A minibinder series against the protease homolog MCYG_00239

A glutamate sits on a loop of our target, just past two glycines and a cysteine, with a hydrophobic stretch of strand nearby. The target is the probable neutral protease 2 homolog MCYG_00239 from Arthroderma otae.

Target sequence: TKIDMQSCGNRQELQALTAALSASAKLSSMSAQAVGQNQQKYMEYFKDPKYAKTVQSRFQAVAKESSSTNNGGTTYFCSDVMGGCEEGVLAYTLPSRNQVYNCPIYYSELPPLTKECHAQDQATTTLHELTHNPAVQEPFCEDNGYGYERATALSAEKAVQNADSYALFANAVYVGC

Starting minibinder, 65 residues: MDPEEIKEKFEEVRELLRKGKWEEVKEVLSQDATLKDMLFILKKGKNLPAEFKYRYVDRFYKALQ

Predicted complex (target, then binder):
């Protein structure tokens, strides 16, 4: 991704976002390997083997996009430049622009990278948002369900296009749950 | 459209939603591709009924493509 330095004048926010991108790259790379190596975990989240290559490719694309702070198809803003933040929103994406924005509660409410199963953190939230970008992989993901219960209840077609399914899978692979 | 204009339009949409003026929301969102993206933000927020998020937001997005 390309960090928008103008929105990242707060050093703590820049450090948090930089760490989250680094963790997202590692988590996405691990998840791409797990798609091929842990069929039981793949089926739990994505249901149908016919989408395995699509899911693996999306994790590989997120890993690539997360691996740089000054290169890629997306722009990542530390703060709410466009005014899209609302109560309860951690971060948002403008898919028509390939632009991602963190909201204040991304920094104030989330740990950088949790060991808690089915929980949210800055790393998997950034991973989640990157799946909403056409420049990462088309068709870009939507929000069909949040959290473990709703995400794992989705049909295969809905899950493959569900941003939080990728975040939850990455958390599960990382934590070992 | 520049960030200042986008912010003003996002606030306009929020006000129209609070007043239940759904057809006016459609007209504002159709003005720019970035304004259409607001539908994804609205799905994330807590300020709308769940039925509205899933029934209207998905329909609007498909109708605007």
């Amino acid at each position: 991704t390309k960090i928008d330095m103008q929105s990242c004048g707060n050093r703590q926010e820049l450090q948090a976002l930089t760490a989250a991108l680094s963790a997202s790259a590692k988590l996405s790379s691990m998840s791409a390997q797990a798609v091929g190596q842990n069929q039981q975990k793949y089926m739990e989240y994505f249901k149908d083997p016919k989408y395995a290559k699509t899911v693996q490719s999306r994790f590989q694309a997120v890993a690539k996009e997360s691996s740089s702070t000054n290169n890629g198809g997306t722009t990542y803003f530390c703060s709410d430049v466009m005014g899209g933040c609302e109560e309860g929103v951690l971060a948002y994406t403008l898919p028509s622009r390939n632009q991602v924005y963190n909201c204040p509660i991304y920094y104030s409410e989330l740990p950088p990278l949790t060991k808690e199963c089915h929980a949210q953190d800055q790393a998997t939230t950034t991973l989640h948002e990157l799946t909403h970008n056409p420049a990462v992989q088309e068709p870009f993901c939507e929000d069909n369900g949040y959290g473990y219960e709703r995400a794992t209840a989705l049909s295969a077609e809905k899950a493959v296009q569900n941003a939080d399914s990728y975040a939850l899978f990455a958390n599960a692979v990382y934590v070992g749950c | 459209m520049d960030p200042e204009e986008i912010k003003e339009k996002f606030e306009e949409v929020r006000e129209l939603l609070r007043k239940g003026k759904w057809e006016e929301v459609k007209e504002v969102l159709s003005q720019d591709a970035t304004l259409k993206d607001m539908l994804f933000i609205l799905k994330k927020g807590k300020n709308l009924p769940a039925e509205f998020k899933y029934r209207y937001v998905d329909r609007f997005y498909k109708a605007l493509q």

Every structure and binding effect here came from calculation, not experiment.

At the start, the binder's first helix leaned on target Met82. Its third helix placed Asp37, Phe40 and Ile41 around target Tyr92 to Ser96, while its fourth contributed little. Each mutant was made from the current lead, the best design up to that point, and compared with it.

Y56V, in the fourth helix, gave a far better predicted binder. Tyr56 had made no lasting contact, whereas valine rested against target Glu86, and the pose shifted. Binder Phe40 reached target His132, Ile41 reached target Leu94, and Arg59 hydrogen-bonded to the backbone of target Gly83, while the binder's N-terminal end gave up contacts with target Met82 and Arg97. Perhaps the smaller side chain let the helix settle against the loop. This mutant became the current lead.

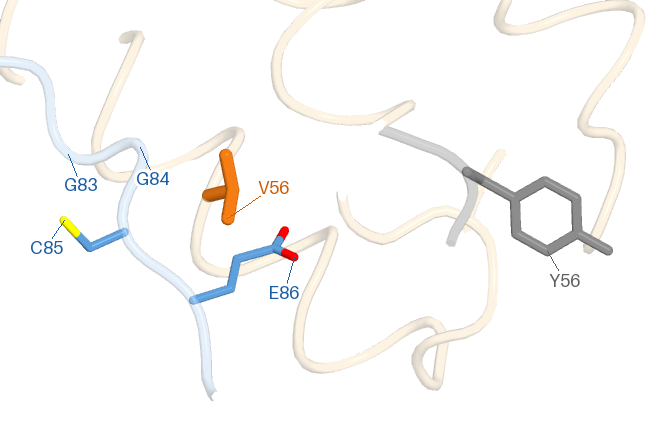
Y56V beside target Gly83 to Glu86, with the old binder laid onto the new pose, the old side chain gray, the new one orange and target residues blue. The close-ups each come from a single predicted structure, whose polar contacts are dashed; the text goes by what most predictions agree on, which may be fewer bonds.

With F52K, one turn away, the modelled interface improved. Phenylalanine had only grazed target Glu86; lysine lay along it and formed a salt bridge with target Glu87. A long, positive side chain plausibly suited these adjacent acids, and the edit was kept.

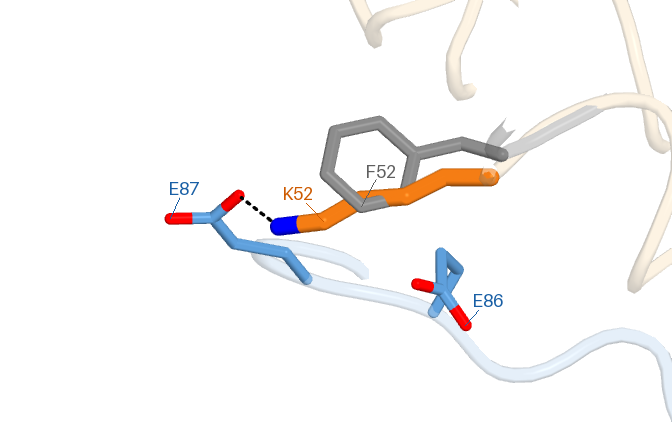
F52K with target Glu86 and Glu87.

R59Y, in the same helix, was far inferior by the score. Arginine had hydrogen-bonded to the target backbone at Gly83 and Cys85 and paired with Glu86. Tyrosine merely touched Gly83, and binder Lys52 no longer lay against Glu86. The rigid ring may have fitted this loop badly.

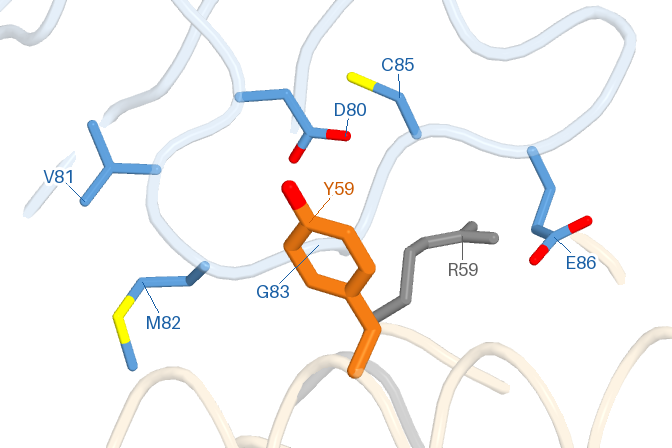
R59Y with target Asp80 to Gly83, Cys85 and Glu86.

G45I, in the third helix, made a better predicted binder. Glycine had offered the target no steady contact, while isoleucine reached target Glu86, probably filling space beside the carbons of its side chain. This edit joined Y56V and F52K in the current lead.

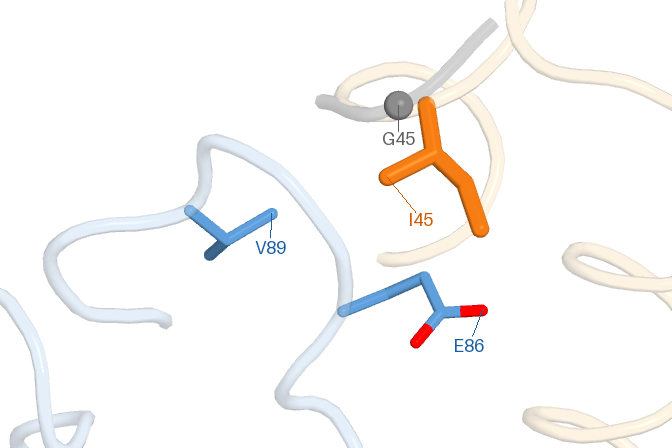
G45I with target Glu86 and Val89.

D2S left the score about level. Neither aspartate nor serine engaged the target from the binder's N-terminal loop, and the edit was not kept.

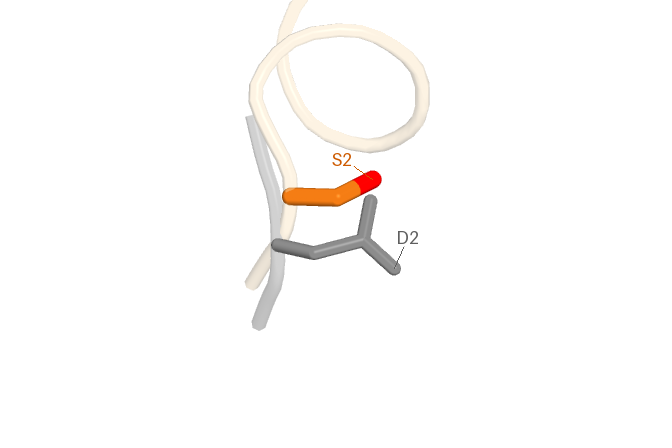
D2S, with no target residue near enough to draw.

K19E also made no appreciable difference to predicted binding. It reversed a charge in the first helix, at a position where neither side chain held on to the target.

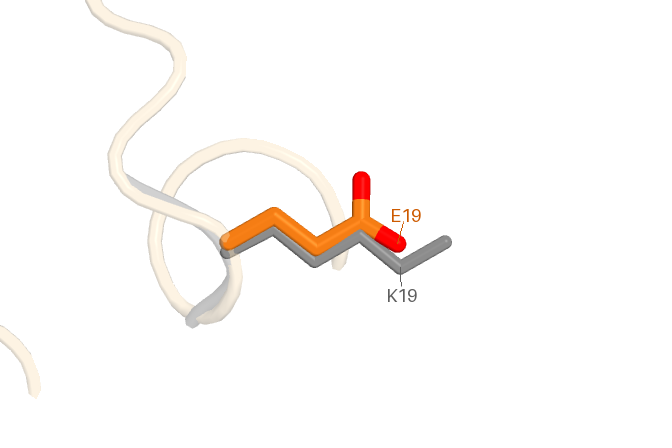
K19E, with no target residue in range.

T34D, in the third helix, scored about the same as the current lead. Threonine had brushed target Arg97, and aspartate formed a salt bridge with it. The cost of drawing both charges out of water may have cancelled the gain, and threonine stayed.

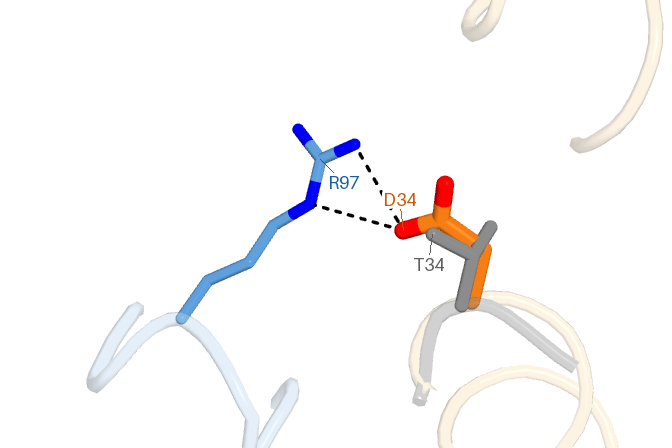
T34D with target Arg97.

K44M, further along that helix, gave a comparable predicted binder. Lysine had touched target Tyr92 and formed salt bridges with target Glu129 and Asp143. Methionine lost the bridges, kept Tyr92 and added target Val89, so nonpolar contact could apparently stand in for charge pairing.

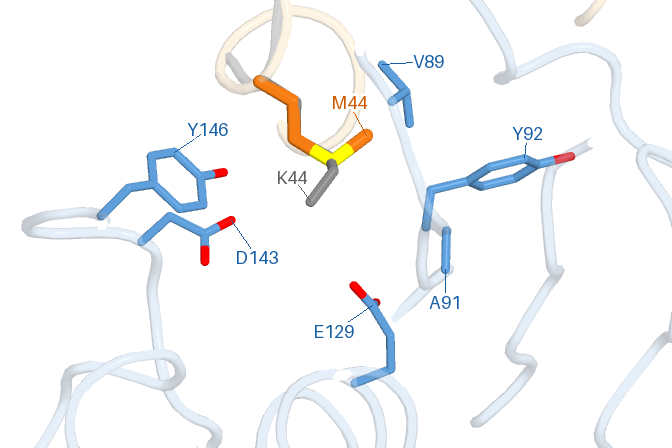
K44M among target Val89, Tyr92, Glu129 and Asp143.

With I41Y, the modelled interface deteriorated. From the third helix, isoleucine had nestled among target Gly84, Tyr92 and Leu94. Tyrosine added a hydrogen bond to the Gly84 backbone but lost Leu94, while binder Lys44 gained contacts with target Val89 and Tyr146. The compact hydrophobic fit seems to have been worth more than those additions.

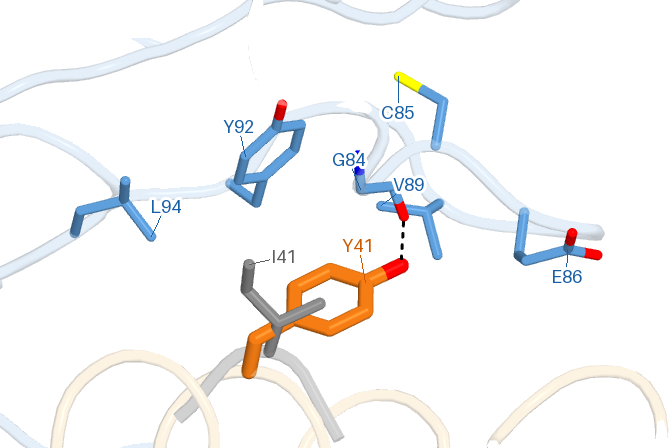
I41Y with target Gly84, Tyr92 and Leu94.

F40N, next door, produced a poorer predicted binder. The phenyl ring had spanned target Pro95, His132, Phe140 and Glu142, of which asparagine retained only Pro95. Binder Lys43 now paired with Glu142 and Lys44 met target Val89, but these apparently could not replace the ring's broad surface.

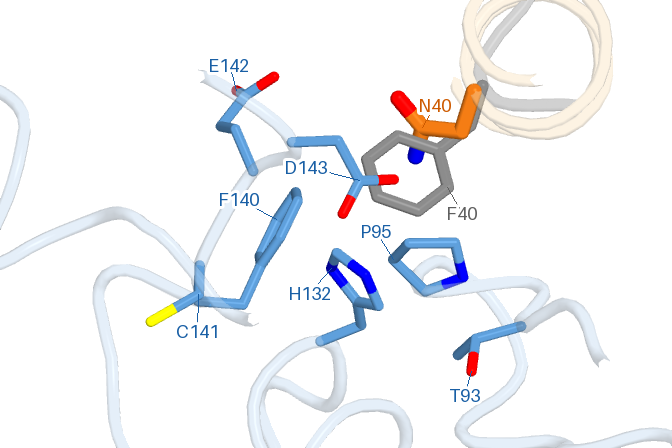
F40N with target Pro95, His132, Phe140 and Glu142.

K52R was on a par with the current lead by the score. Arginine preserved lysine's contacts with target Glu86 and Glu87 and added a salt bridge to Glu86, while binder Leu48 lost touch with Glu87. Either positive residue seemed to serve, and lysine was retained.

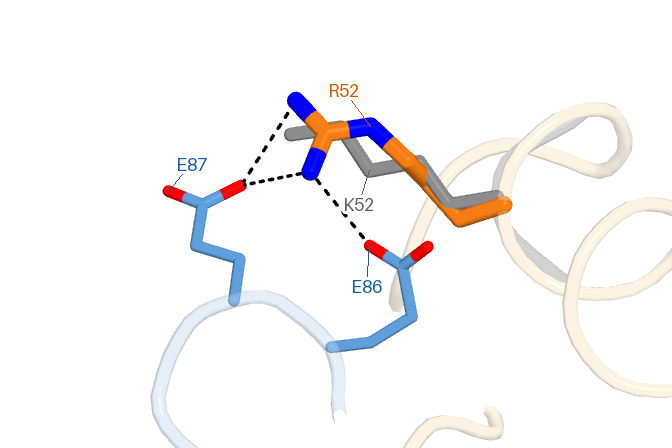
K52R with target Glu86 and Glu87.

R59V was inferior by the score. Valine still touched target Gly83 but could not hydrogen-bond to the backbone there or at Cys85, and binder Lys52 gained a salt bridge with target Glu86. The short, beta-branched side chain may have covered the loop poorly.

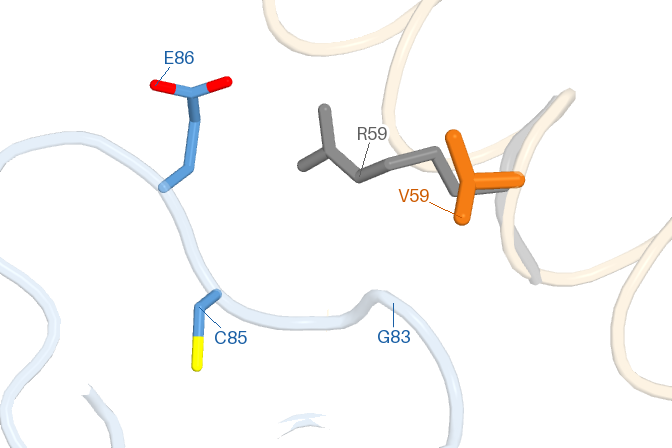
R59V with target Gly83, Cys85 and Glu86.

With D37W, in the third helix, the modelled interface deteriorated sharply. Aspartate had hydrogen-bonded to both the backbone and the side chain of target Ser96, near the start of a helix, where a carboxylate is often at home. Tryptophan kept only the contact with target Leu94. Binder Ile41 and Phe60 both lost that leucine, although Phe60 picked up target Gly84 and Lys44 target Val89. Lost hydrogen bonds and crowding probably both contributed.

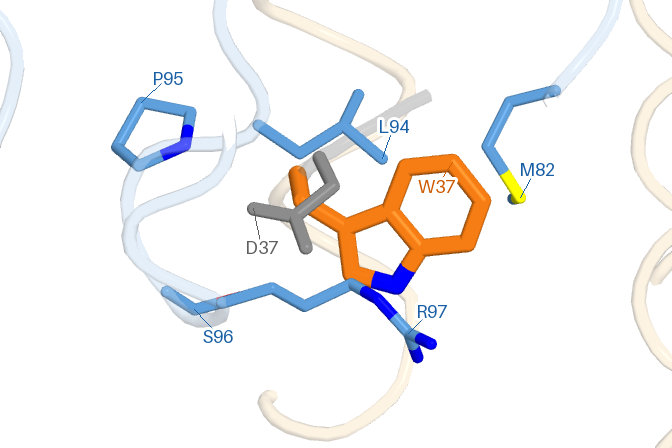
D37W with target Met82 and Leu94 to Arg97.

K44V left predicted binding essentially unchanged. Valine touched target Val89 and gave up lysine's contacts with target Tyr92, Glu129 and Asp143. Together with the methionine mutant, this suggested that those salt bridges brought little net benefit.

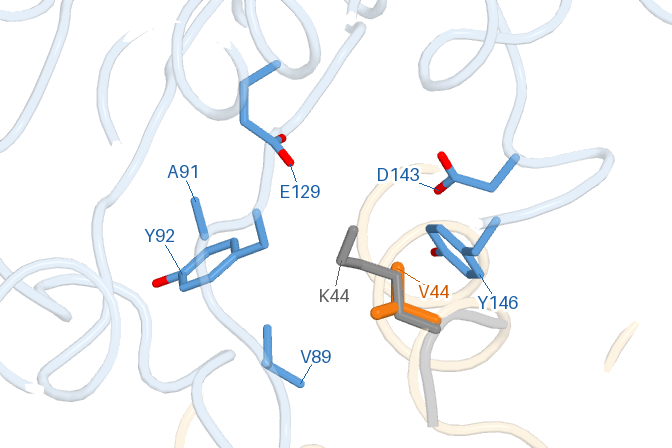
K44V among target Val89, Tyr92, Glu129 and Asp143.

R59K roughly matched the current lead by the score. Lysine stayed against target Gly83 and kept the hydrogen bond to the Cys85 backbone, trading the one to Gly83 for a salt bridge with target Asp80. Another long, flexible side chain could evidently follow the loop.

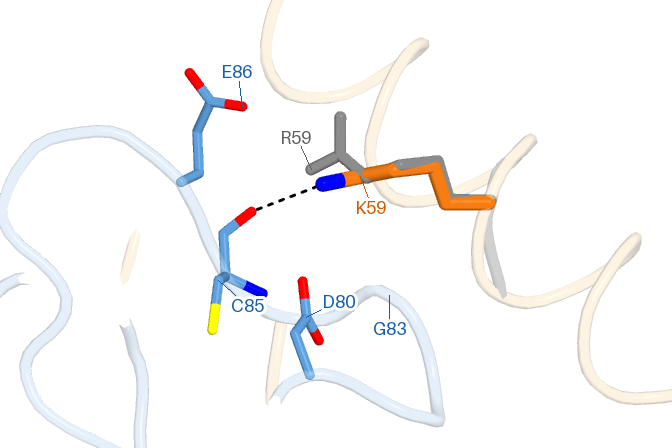
R59K with target Asp80, Gly83 and Cys85.

With K43R, in the third helix, the modelled interface held steady. Lysine had only skimmed target Glu142, and arginine formed a salt bridge with it. As at binder position 34, an added ion pair brought no clear reward.

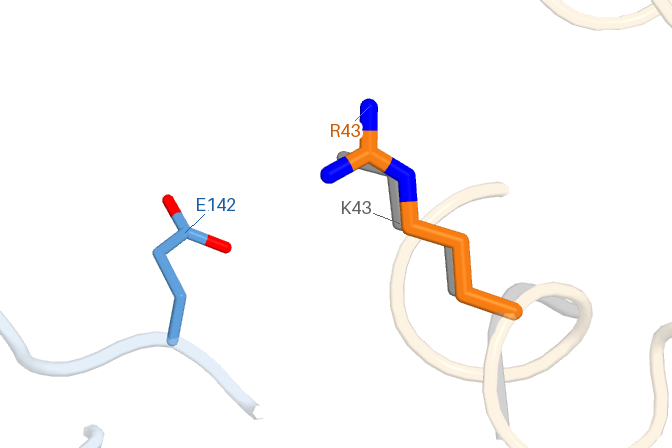
K43R with target Glu142.

R59L gave about as good a predicted binder as the current lead. Leucine touched target Gly83 without arginine's hydrogen bonds to the backbone, and binder Lys52 paired with target Glu86. Those hydrogen bonds therefore appeared dispensable. Valine had made the same contacts and fared worse, so contacts alone did not explain the difference; leucine's longer reach or greater liking for helices might.

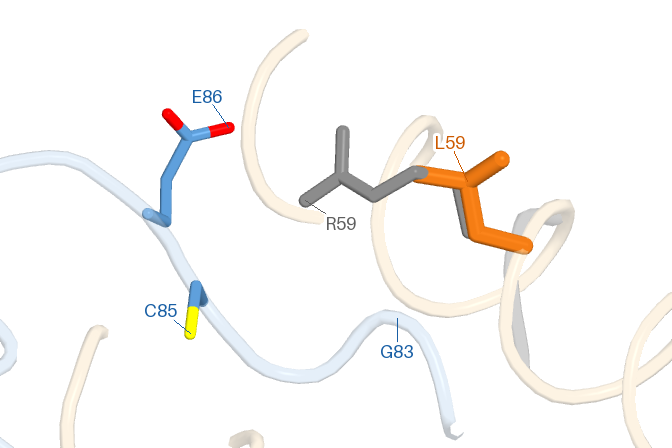
R59L with target Gly83, Cys85 and Glu86.

The best design overall carried Y56V, F52K and G45I. It was far superior to the start by the score, and its interface was predicted with confidence.

Final sequence: MDPEEIKEKFEEVRELLRKGKWEEVKEVLSQDATLKDMLFILKKIKNLPAEKKYRVVDRFYKALQ

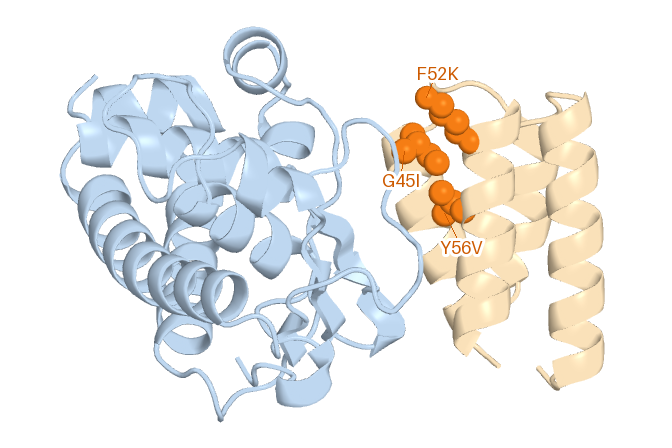
The final complex, with the target pale blue, the binder pale orange and the side chains changed by Y56V, F52K and G45I as orange spheres.

So what did this target want? The predictions favored an interface carried by the binder's third and fourth helices. On the third, they favored a small hydrogen-bond acceptor, Asp37, at target Ser96; a broad ring, Phe40, among target Pro95, His132 and Phe140; and a compact hydrophobic residue, Ile41, against target Tyr92 and Leu94. Around target Glu86 and Glu87, they favored aliphatic side chains at binder positions 45 and 56, and lysine or arginine at 52. Binder position 59, over target Gly83, accepted arginine, lysine or leucine, which suggested a need for reach without a ring. Binder Phe60, Ala63 and Leu64 covered target Met82, though they were never varied.

The predictions argued against bulky aromatics at binder positions 37, 41, 56 and 59, valine at 59, and a small polar residue at 40. Position 44 was tolerant, and extra salt bridges from 34 or 43 earned no clear gain.